Fitting a nanobody to a Vagococcus DUF960 protein

A surface that mixes acidic side chains with aromatic and aliphatic ones sets a binder two tasks: covering the nonpolar groups, and leaving each charge with either water or a suitable partner. The target here, a DUF960 domain-containing protein from Vagococcus, presents such a site. All structures and binding outcomes below are computed, and none has been measured.

The target sequence is: MFDRQNQYYVTKGVQEAVPYQLQYFCWQLILQRAKENDPTMDYLQIIEFDVDTEHELLTIVHRQEKPEVKQIYHLHLFEEYRSLSVKKIWAIDDGQAQTMLLPEEY

The starting nanobody is: EVQLLESGGGEVQPGGSLRLSCAASGFTFSDYRMSWYRQAPGKQREWVSTISRGGITDYAESVKGRFTISRDNAKNTLYLQMSSLRAEDTAVYYCAAFFLDLGTRDRTNYWGQGTLVTVKP

Here is the predicted structure of the unmutated complex.
Amino acid sequence: MFDRQNQYYVTKGVQEAVPYQLQYFCWQLILQRAKENDPTMDYLQIIEFDVDTEHELLTIVHRQEKPEVKQIYHLHLFEEYRSLSVKKIWAIDDGQAQTMLLPEEY
Amino acid sequence: EVQLLESGGGEVQPGGSLRLSCAASGFTFSDYRMSWYRQAPGKQREWVSTISRGGITDYAESVKGRFTISRDNAKNTLYLQMSSLRAEDTAVYYCAAFFLDLGTRDRTNYWGQGTLVTVKP
Repeated sequence: MFDRQNQYYVTKGVQEAVPYQLQYFCWQLILQRAKENDPTMDYLQIIEFDVDTEHELLTIVHRQEKPEVKQIYHLHLFEEYRSLSVKKIWAIDDGQAQTMLLPEEY
Repeated sequence: EVQLLESGGGEVQPGGSLRLSCAASGFTFSDYRMSWYRQAPGKQREWVSTISRGGITDYAESVKGRFTISRDNAKNTLYLQMSSLRAEDTAVYYCAAFFLDLGTRDRTNYWGQGTLVTVKP
């Protein structure tokens, strides 16, 4: 599940709403969880964003629901991240491909 | 019994058009993400287009502007309108249905048998 050998896709909605560098970072979080050979890896990975422009802080919550796992990352809000325009994305493994998408695109 | 039955394939000249259909039965069609894939001889199967449960569409770069995916949930049918066809579009085209049950995390994948599209001068 989320194997590096598989085909990986990003929807048009994610391409427009999430800066490429941040897409790449989010994929690395998902791939790292998968690499740990965790038998409890969920087919649905959830990434939530909280932007604090006053403190130049981007908070990322990488979570899954079954089983519940949650990791929180505090990043500097780099200039290239300021075009971020959504608060949540999903990544799903449907058995054929791994897709990063907006929840409404499911 | 689940079925995905593609139709509308055939031979066409370069620059021509075809409309593919995929008739679905045996599952709740409106719950599924629907896709077209294609496979040319000697090549790996490649993604062509996807339409979400709510009708949001996406396309491989090689077909953008030439192909249009649509669905009719009342008729349980997926469509692919293909225009400006090229020799490299020659392939078997497959209908695919995907569902992840958010509660149980069961994954469901259904595939059709394919319909052949041949673009010949």

Residues are numbered sequentially along each chain, not by an antibody scheme. All changes are in the binder, and each variant is made from the running best, initially the starting nanobody.

What's the likely effect of I56F/G103E? A predicted gain in binding. In CDR2, F56 lies against target E104 and E105 as isoleucine did, perhaps covering more of their carbon chains. In CDR3, E103 keeps glycine's backbone hydrogen bond to target K66, and binder L102 gains contact with target Y106. Either change could be responsible, and both carry forward.

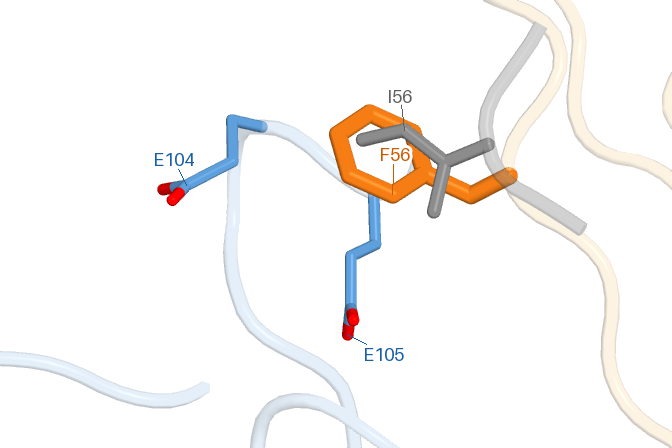
I56F beside target E104 and E105, with the old side chain gray, the new one orange and target residues blue. Here and below, any dashes link polar atoms that lie close in one sampled model; the discussion ignores those that don't recur across predictions.

Does R105L/R107Y render the binder less effective? Yes, it is predicted to be far less effective. These CDR3 arginines form salt bridges, R105 with target D42 and E65, and R107 with target D93. The variant cannot be placed reliably, plausibly because neutral side chains leave those acids without partners.

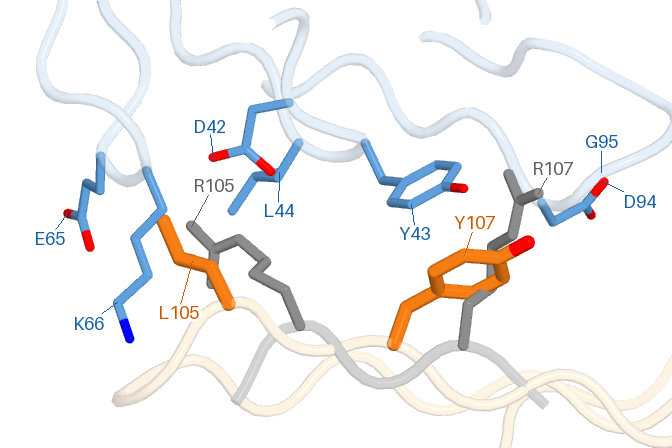
R105L/R107Y with target D42, Y43, E65 and D94.

Which is predicted to bind more strongly, G54V/D58L or the running best? The running best, by a wide margin. In CDR2, position 54 only grazes the target as either residue. L58 still meets target T11 but loses aspartate's hydrogen bond to the target K12 backbone, and binder R33 loses its bond to the target E105 backbone. These polar losses may contribute.

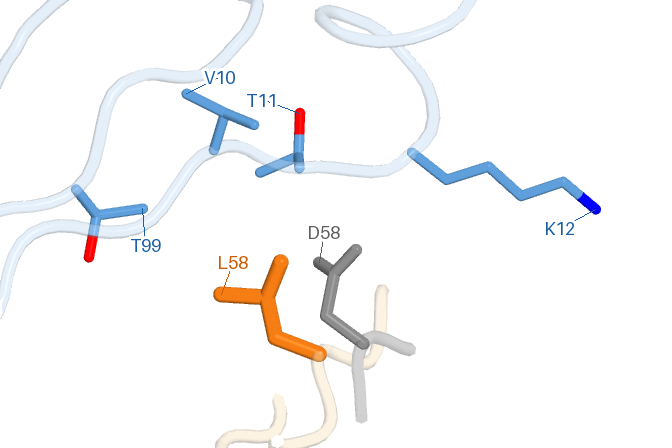
D58L with target V10, T11, K12 and T99.

Would L100I/E103G be expected to bind less well than the running best? Yes, much weaker binding is predicted. In CDR3, I100 retains leucine's contact with target Y43 and backbone hydrogen bond to target Y106, while G103 still bonds to target K66. The contacts do not explain the drop.

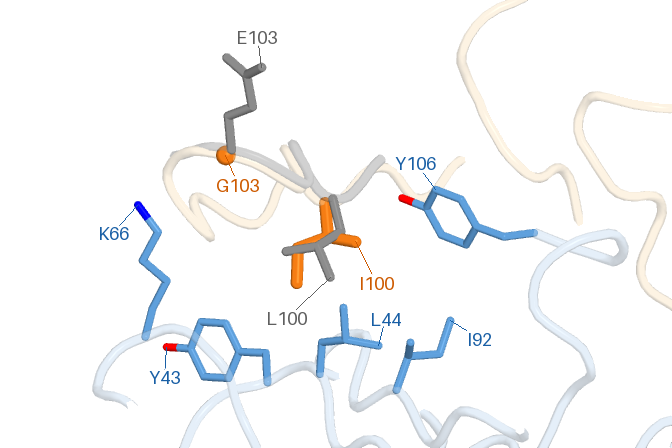
L100I/E103G with target Y43, L44, K66 and Y106.

Would R33M/R53T/L100V outcompete the running best? No, it is predicted to lose badly. In the running best, R33 of CDR1 and R53 of CDR2 rest against the target's terminal Y106, and the binder's L100 backbone bonds to it. The variant has no dependable docking position, perhaps because three neighbours of that tyrosine change at once.

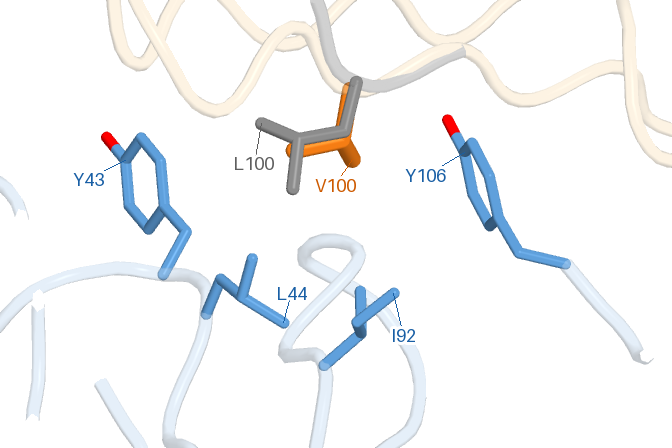
L100V overlaid on the earlier design's pose, with target Y43, L44, I92 and Y106.

Does F56S/L100F make the binder stickier? No, it is modelled as far less sticky. F100 adds packing against target L44 and Y106, but little S56 merely brushes target E105, where phenylalanine covered both glutamates. Losing one ring may be costly, or the new one may fit poorly.

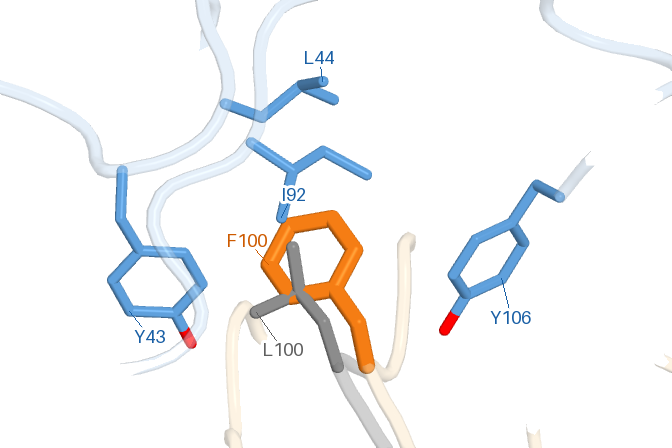
L100F with target Y43, L44, I92 and Y106.

What is F99R/L102R/D106E likely to do? It is expected to improve binding. Of these CDR3 positions, 99 still only skims target Y106, and 106 has no lasting contact. R102 keeps leucine's contact with target W90, leaves target Y106 and forms a salt bridge with target E65. A positive charge plausibly suits this acidic patch, though packing also grows elsewhere, including binder L100 against target L44. All three changes carry forward.

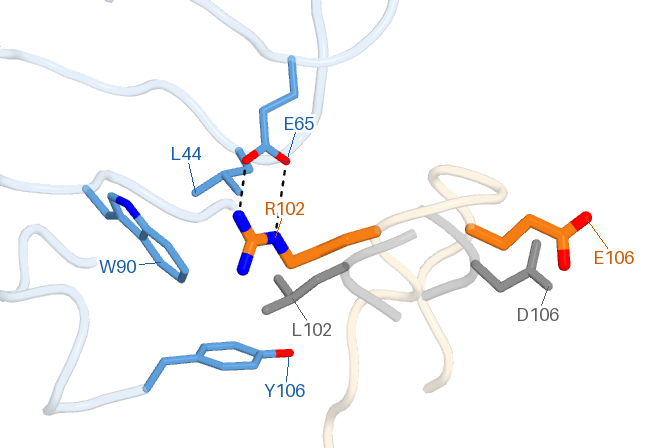
L102R/D106E with target L44, E65, W90 and Y106.

Does T104D/R105G make the binder less effective? No, it is predicted to be more effective. Binder position 104 makes no stable contact either way, and glycine gives up R105's salt bridges with target D42 and E65. However, binder R102 now pairs with both acids, while binder F98 and L100 gain packing against target Y106. One arginine may suffice here, with glycine letting the loop settle. Both changes carry forward.

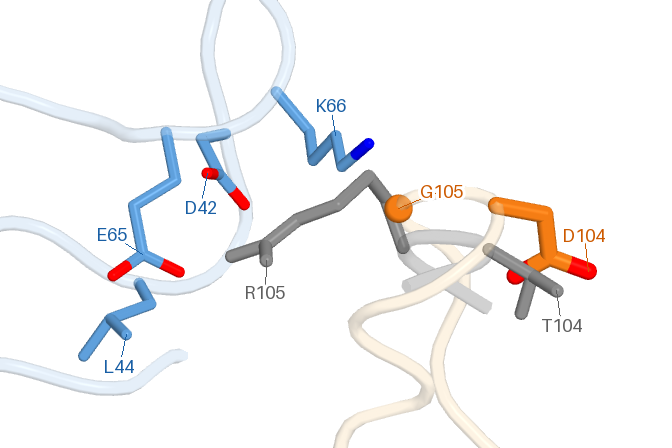
T104D/R105G with target D42, L44, E65 and K66.

How does F56Y/F98G rank against the running best? The running best is predicted to bind far more strongly. Glycine removes a CDR3 ring that contacts target I92, D93, D94 and Y106, while tyrosine adds a hydroxyl to the ring beside target E104 and E105. No reliable complex emerges. A gap at binder position 98 is a plausible cause, but is not tested alone.

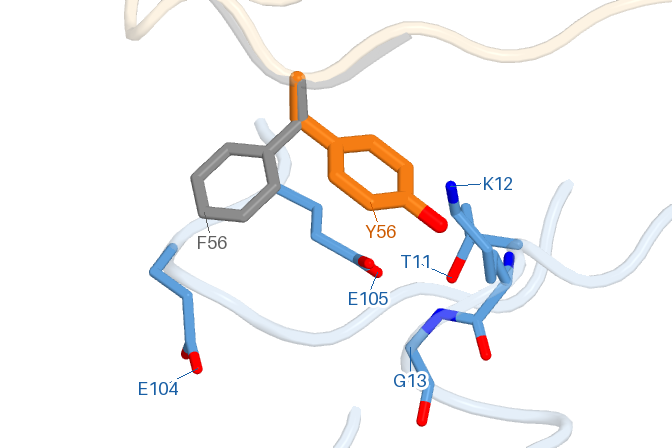
F56Y overlaid on the earlier design's pose, with target K12, E104 and E105.

Is R107I/N109V expected to bind less well? Yes, far weaker binding is expected. In CDR3, R107 bonds to both the charge and the backbone of target D93, and N109 to the backbone of target D94. Hydrocarbon side chains can do neither, which may be why the variant's placement is uncertain.

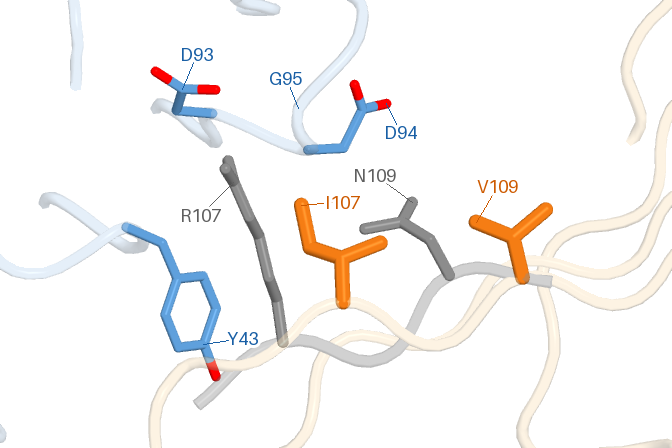
R107I/N109V with target Y43, D93, D94 and G95.

Would F56I/L100I/R102L beat the running best to the target? No, it is predicted to lose heavily, with no well-defined binding mode. Binder positions 56 and 102 revert to their starting residues, removing the ring and the charge that pairs with target D42 and E65. With binder R105 already gone, those acids may lack any partner, and isoleucine at 100 may also fit less well.

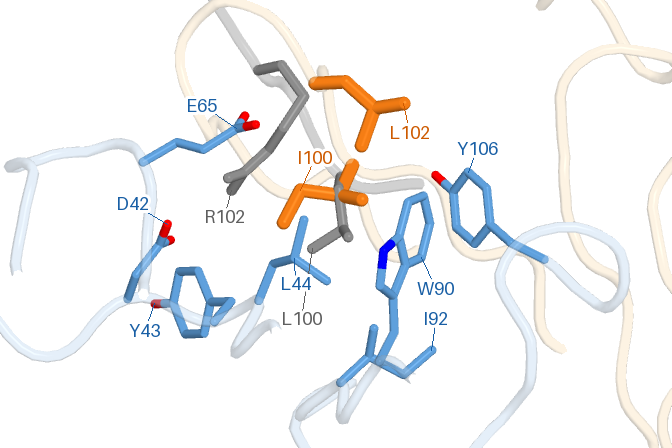
L100I/R102L with target D42, Y43, L44, E65 and Y106.

Is the binder stickier with F56I/L100D? No, it is computed to be much less sticky, and its position is unresolved. Besides losing the F56 ring, it puts a carboxylate where leucine nestles among target Y43, L44 and Y106. Burying a charge there is probably costly.

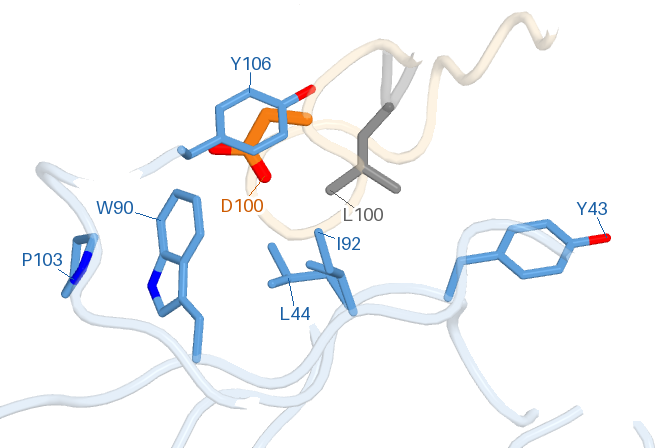
L100D overlaid on the earlier design's pose, with target Y43, L44, I92 and Y106.

What's the likely effect of R53S/D58Q? A large predicted loss in binding. S53 hydrogen-bonds to the target Y106 backbone but lacks arginine's packing. The longer, neutral Q58 loses aspartate's bond to the target K12 backbone and only grazes target T11. CDR2 appears to loosen at both positions.

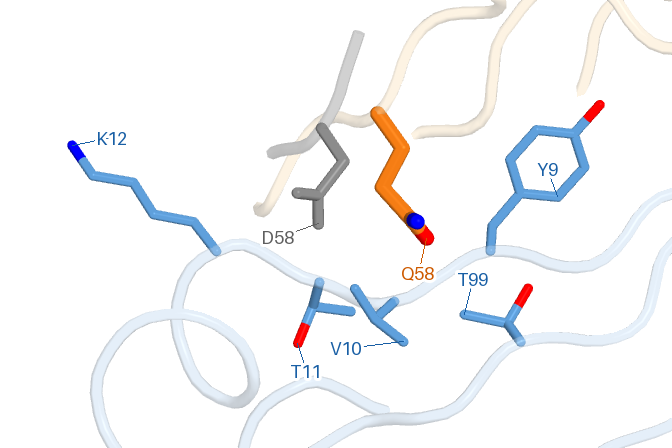
D58Q with target Y9, V10, T11 and K12.

Does F56M/G105Y leave the binder less effective? Yes, much less so in the prediction. Flexible M56 keeps contact with target E105 but not E104. Y105 leans on target K66, which glycine scarcely reached, and binder R33 and S52 lose packing against target I92 and E105, respectively. Either the missing ring or the added bulk could unsettle the fit.

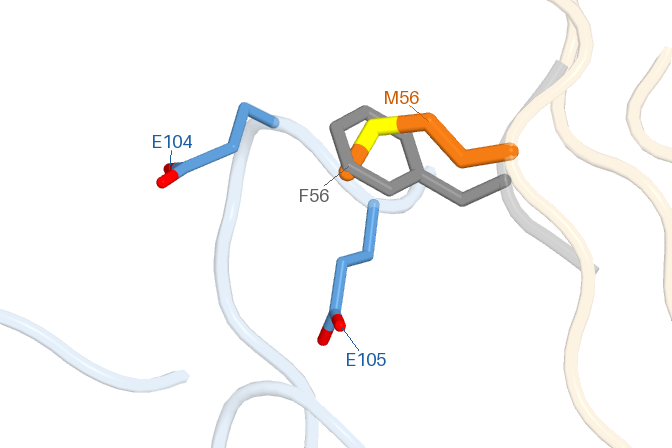
F56M with target E104 and E105.

Between F56N/R102N and the running best, which is predicted to bind more strongly? The running best appears far stronger in the model, and the variant finds no convincing position. Short, neutral asparagine probably replaces neither the ring against target E104 and E105 nor the salt bridges to target D42 and E65.

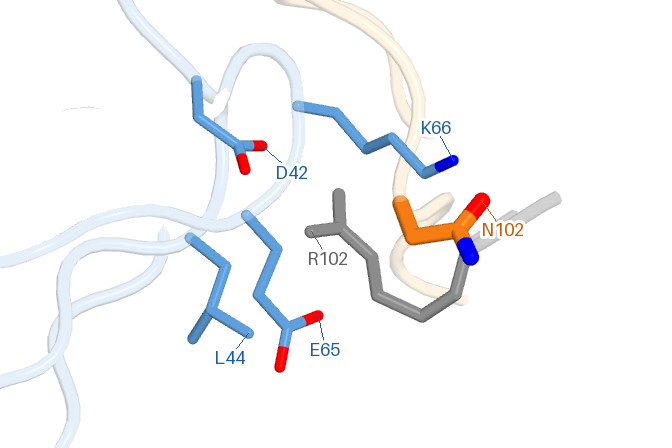
R102N overlaid on the earlier design's pose, with target D42, L44, E65 and K66.

Is weaker binding expected from F29I/F98H/G105S? Yes, much weaker binding is predicted. Position 29 in CDR1 has no persistent contact before or after, and S105 gains contact with target K66. H98 keeps only target D94, losing target I92, D93 and Y106. A smaller, more polar ring may suit this partly nonpolar spot poorly, though the other changes could contribute.

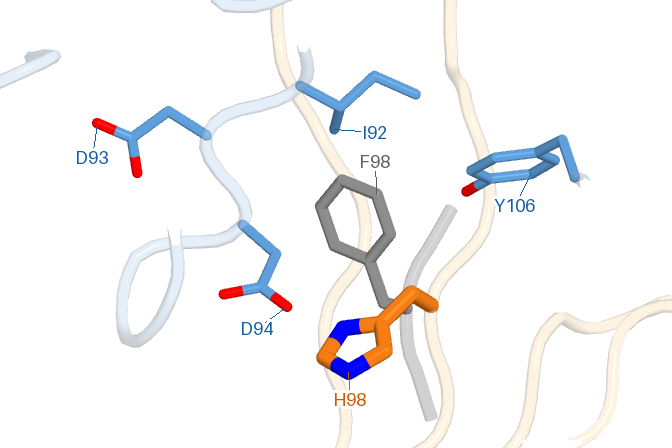
F98H with target I92, D93, D94 and Y106.

Would G105A/R107I outcompete the running best? No, it would be expected to fall far behind. A105, like glycine, hardly meets the target. I107 lies against target Y43, D94 and Y106 but loses the salt bridge and hydrogen bond to target D93. Packing may be no substitute for those bonds, although alanine could also restrict the loop.

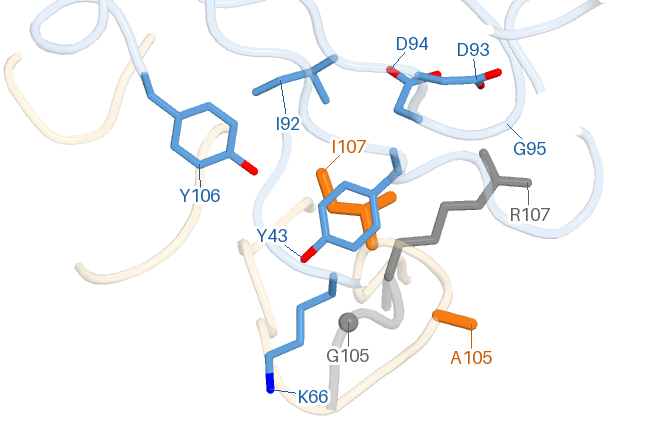
G105A/R107I with target Y43, D93, D94 and Y106.

Does F98L/R102P/E103D make the binder stickier? No, it is predicted to be far less sticky. L98 retains only target D94 among phenylalanine's partners. P102 still touches target L44 but forms no salt bridges, and D103 brings a negative charge close to target E65. Thinner packing and charge repulsion may both count.

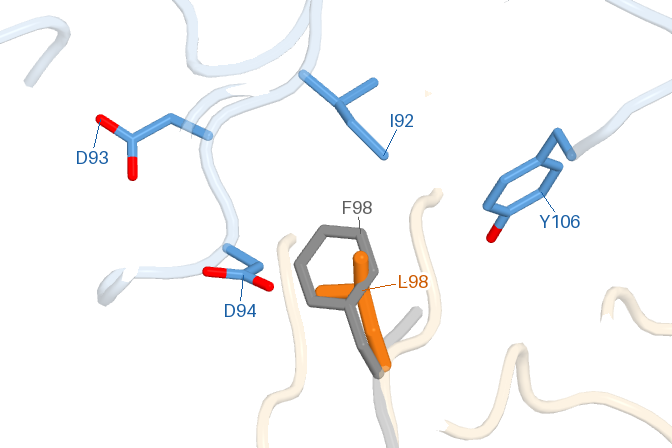
F98L with target I92, D93, D94 and Y106.

What is the likely result of S52M/G105Y/R107N? A steep predicted loss in binding, with no trustworthy placement. Methionine may crowd the spot where CDR2's S52 meets target E105 and Y106, tyrosine replaces a flexible glycine, and asparagine cannot reproduce R107's salt bridge with target D93. Their effects cannot be separated.

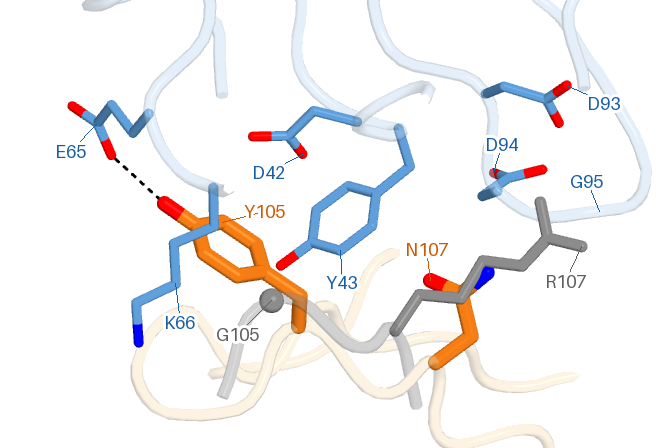
G105Y/R107N with target D42, Y43, K66 and D93.

The best design overall carries I56F/F99R/L102R/G103E/T104D/R105G/D106E. It is predicted to bind far better than the start, with a confidently modelled interface.

Its sequence is: EVQLLESGGGEVQPGGSLRLSCAASGFTFSDYRMSWYRQAPGKQREWVSTISRGGFTDYAESVKGRFTISRDNAKNTLYLQMSSLRAEDTAVYYCAAFRLDREDGERTNYWGQGTLVTVKP

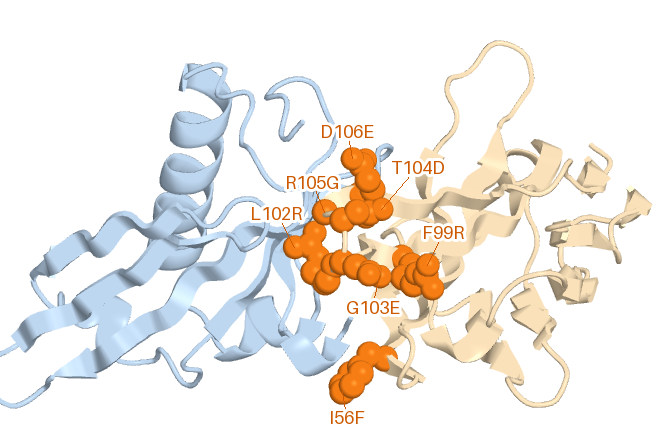
The final complex, with the target pale blue, the binder pale orange and side chains that differ from the start as orange spheres.

The predictions favor an arginine for each of two acidic patches: binder R102 for target D42 and E65, and binder R107 for target D93. With R102 present, glycine is favored at binder position 105. They also favor particular nonpolar shapes: binder F56 against target E104 and E105, binder F98 against target I92 and Y106, and binder L100 among target Y43, L44 and Y106.

Around these, binder R33, S52 and R53 hold the target's C-terminal end, binder D58 and N109 supply polar side chains for its backbone, and framework Y37, W47 and W111 add aromatic packing. Because changes always come in groups, each preference remains an inference. The predictions disfavor leaving the acidic patches unpaired, shrinking the binder's rings at 56 and 98, and replacing its L100 or D58, even when the variant gains contacts elsewhere.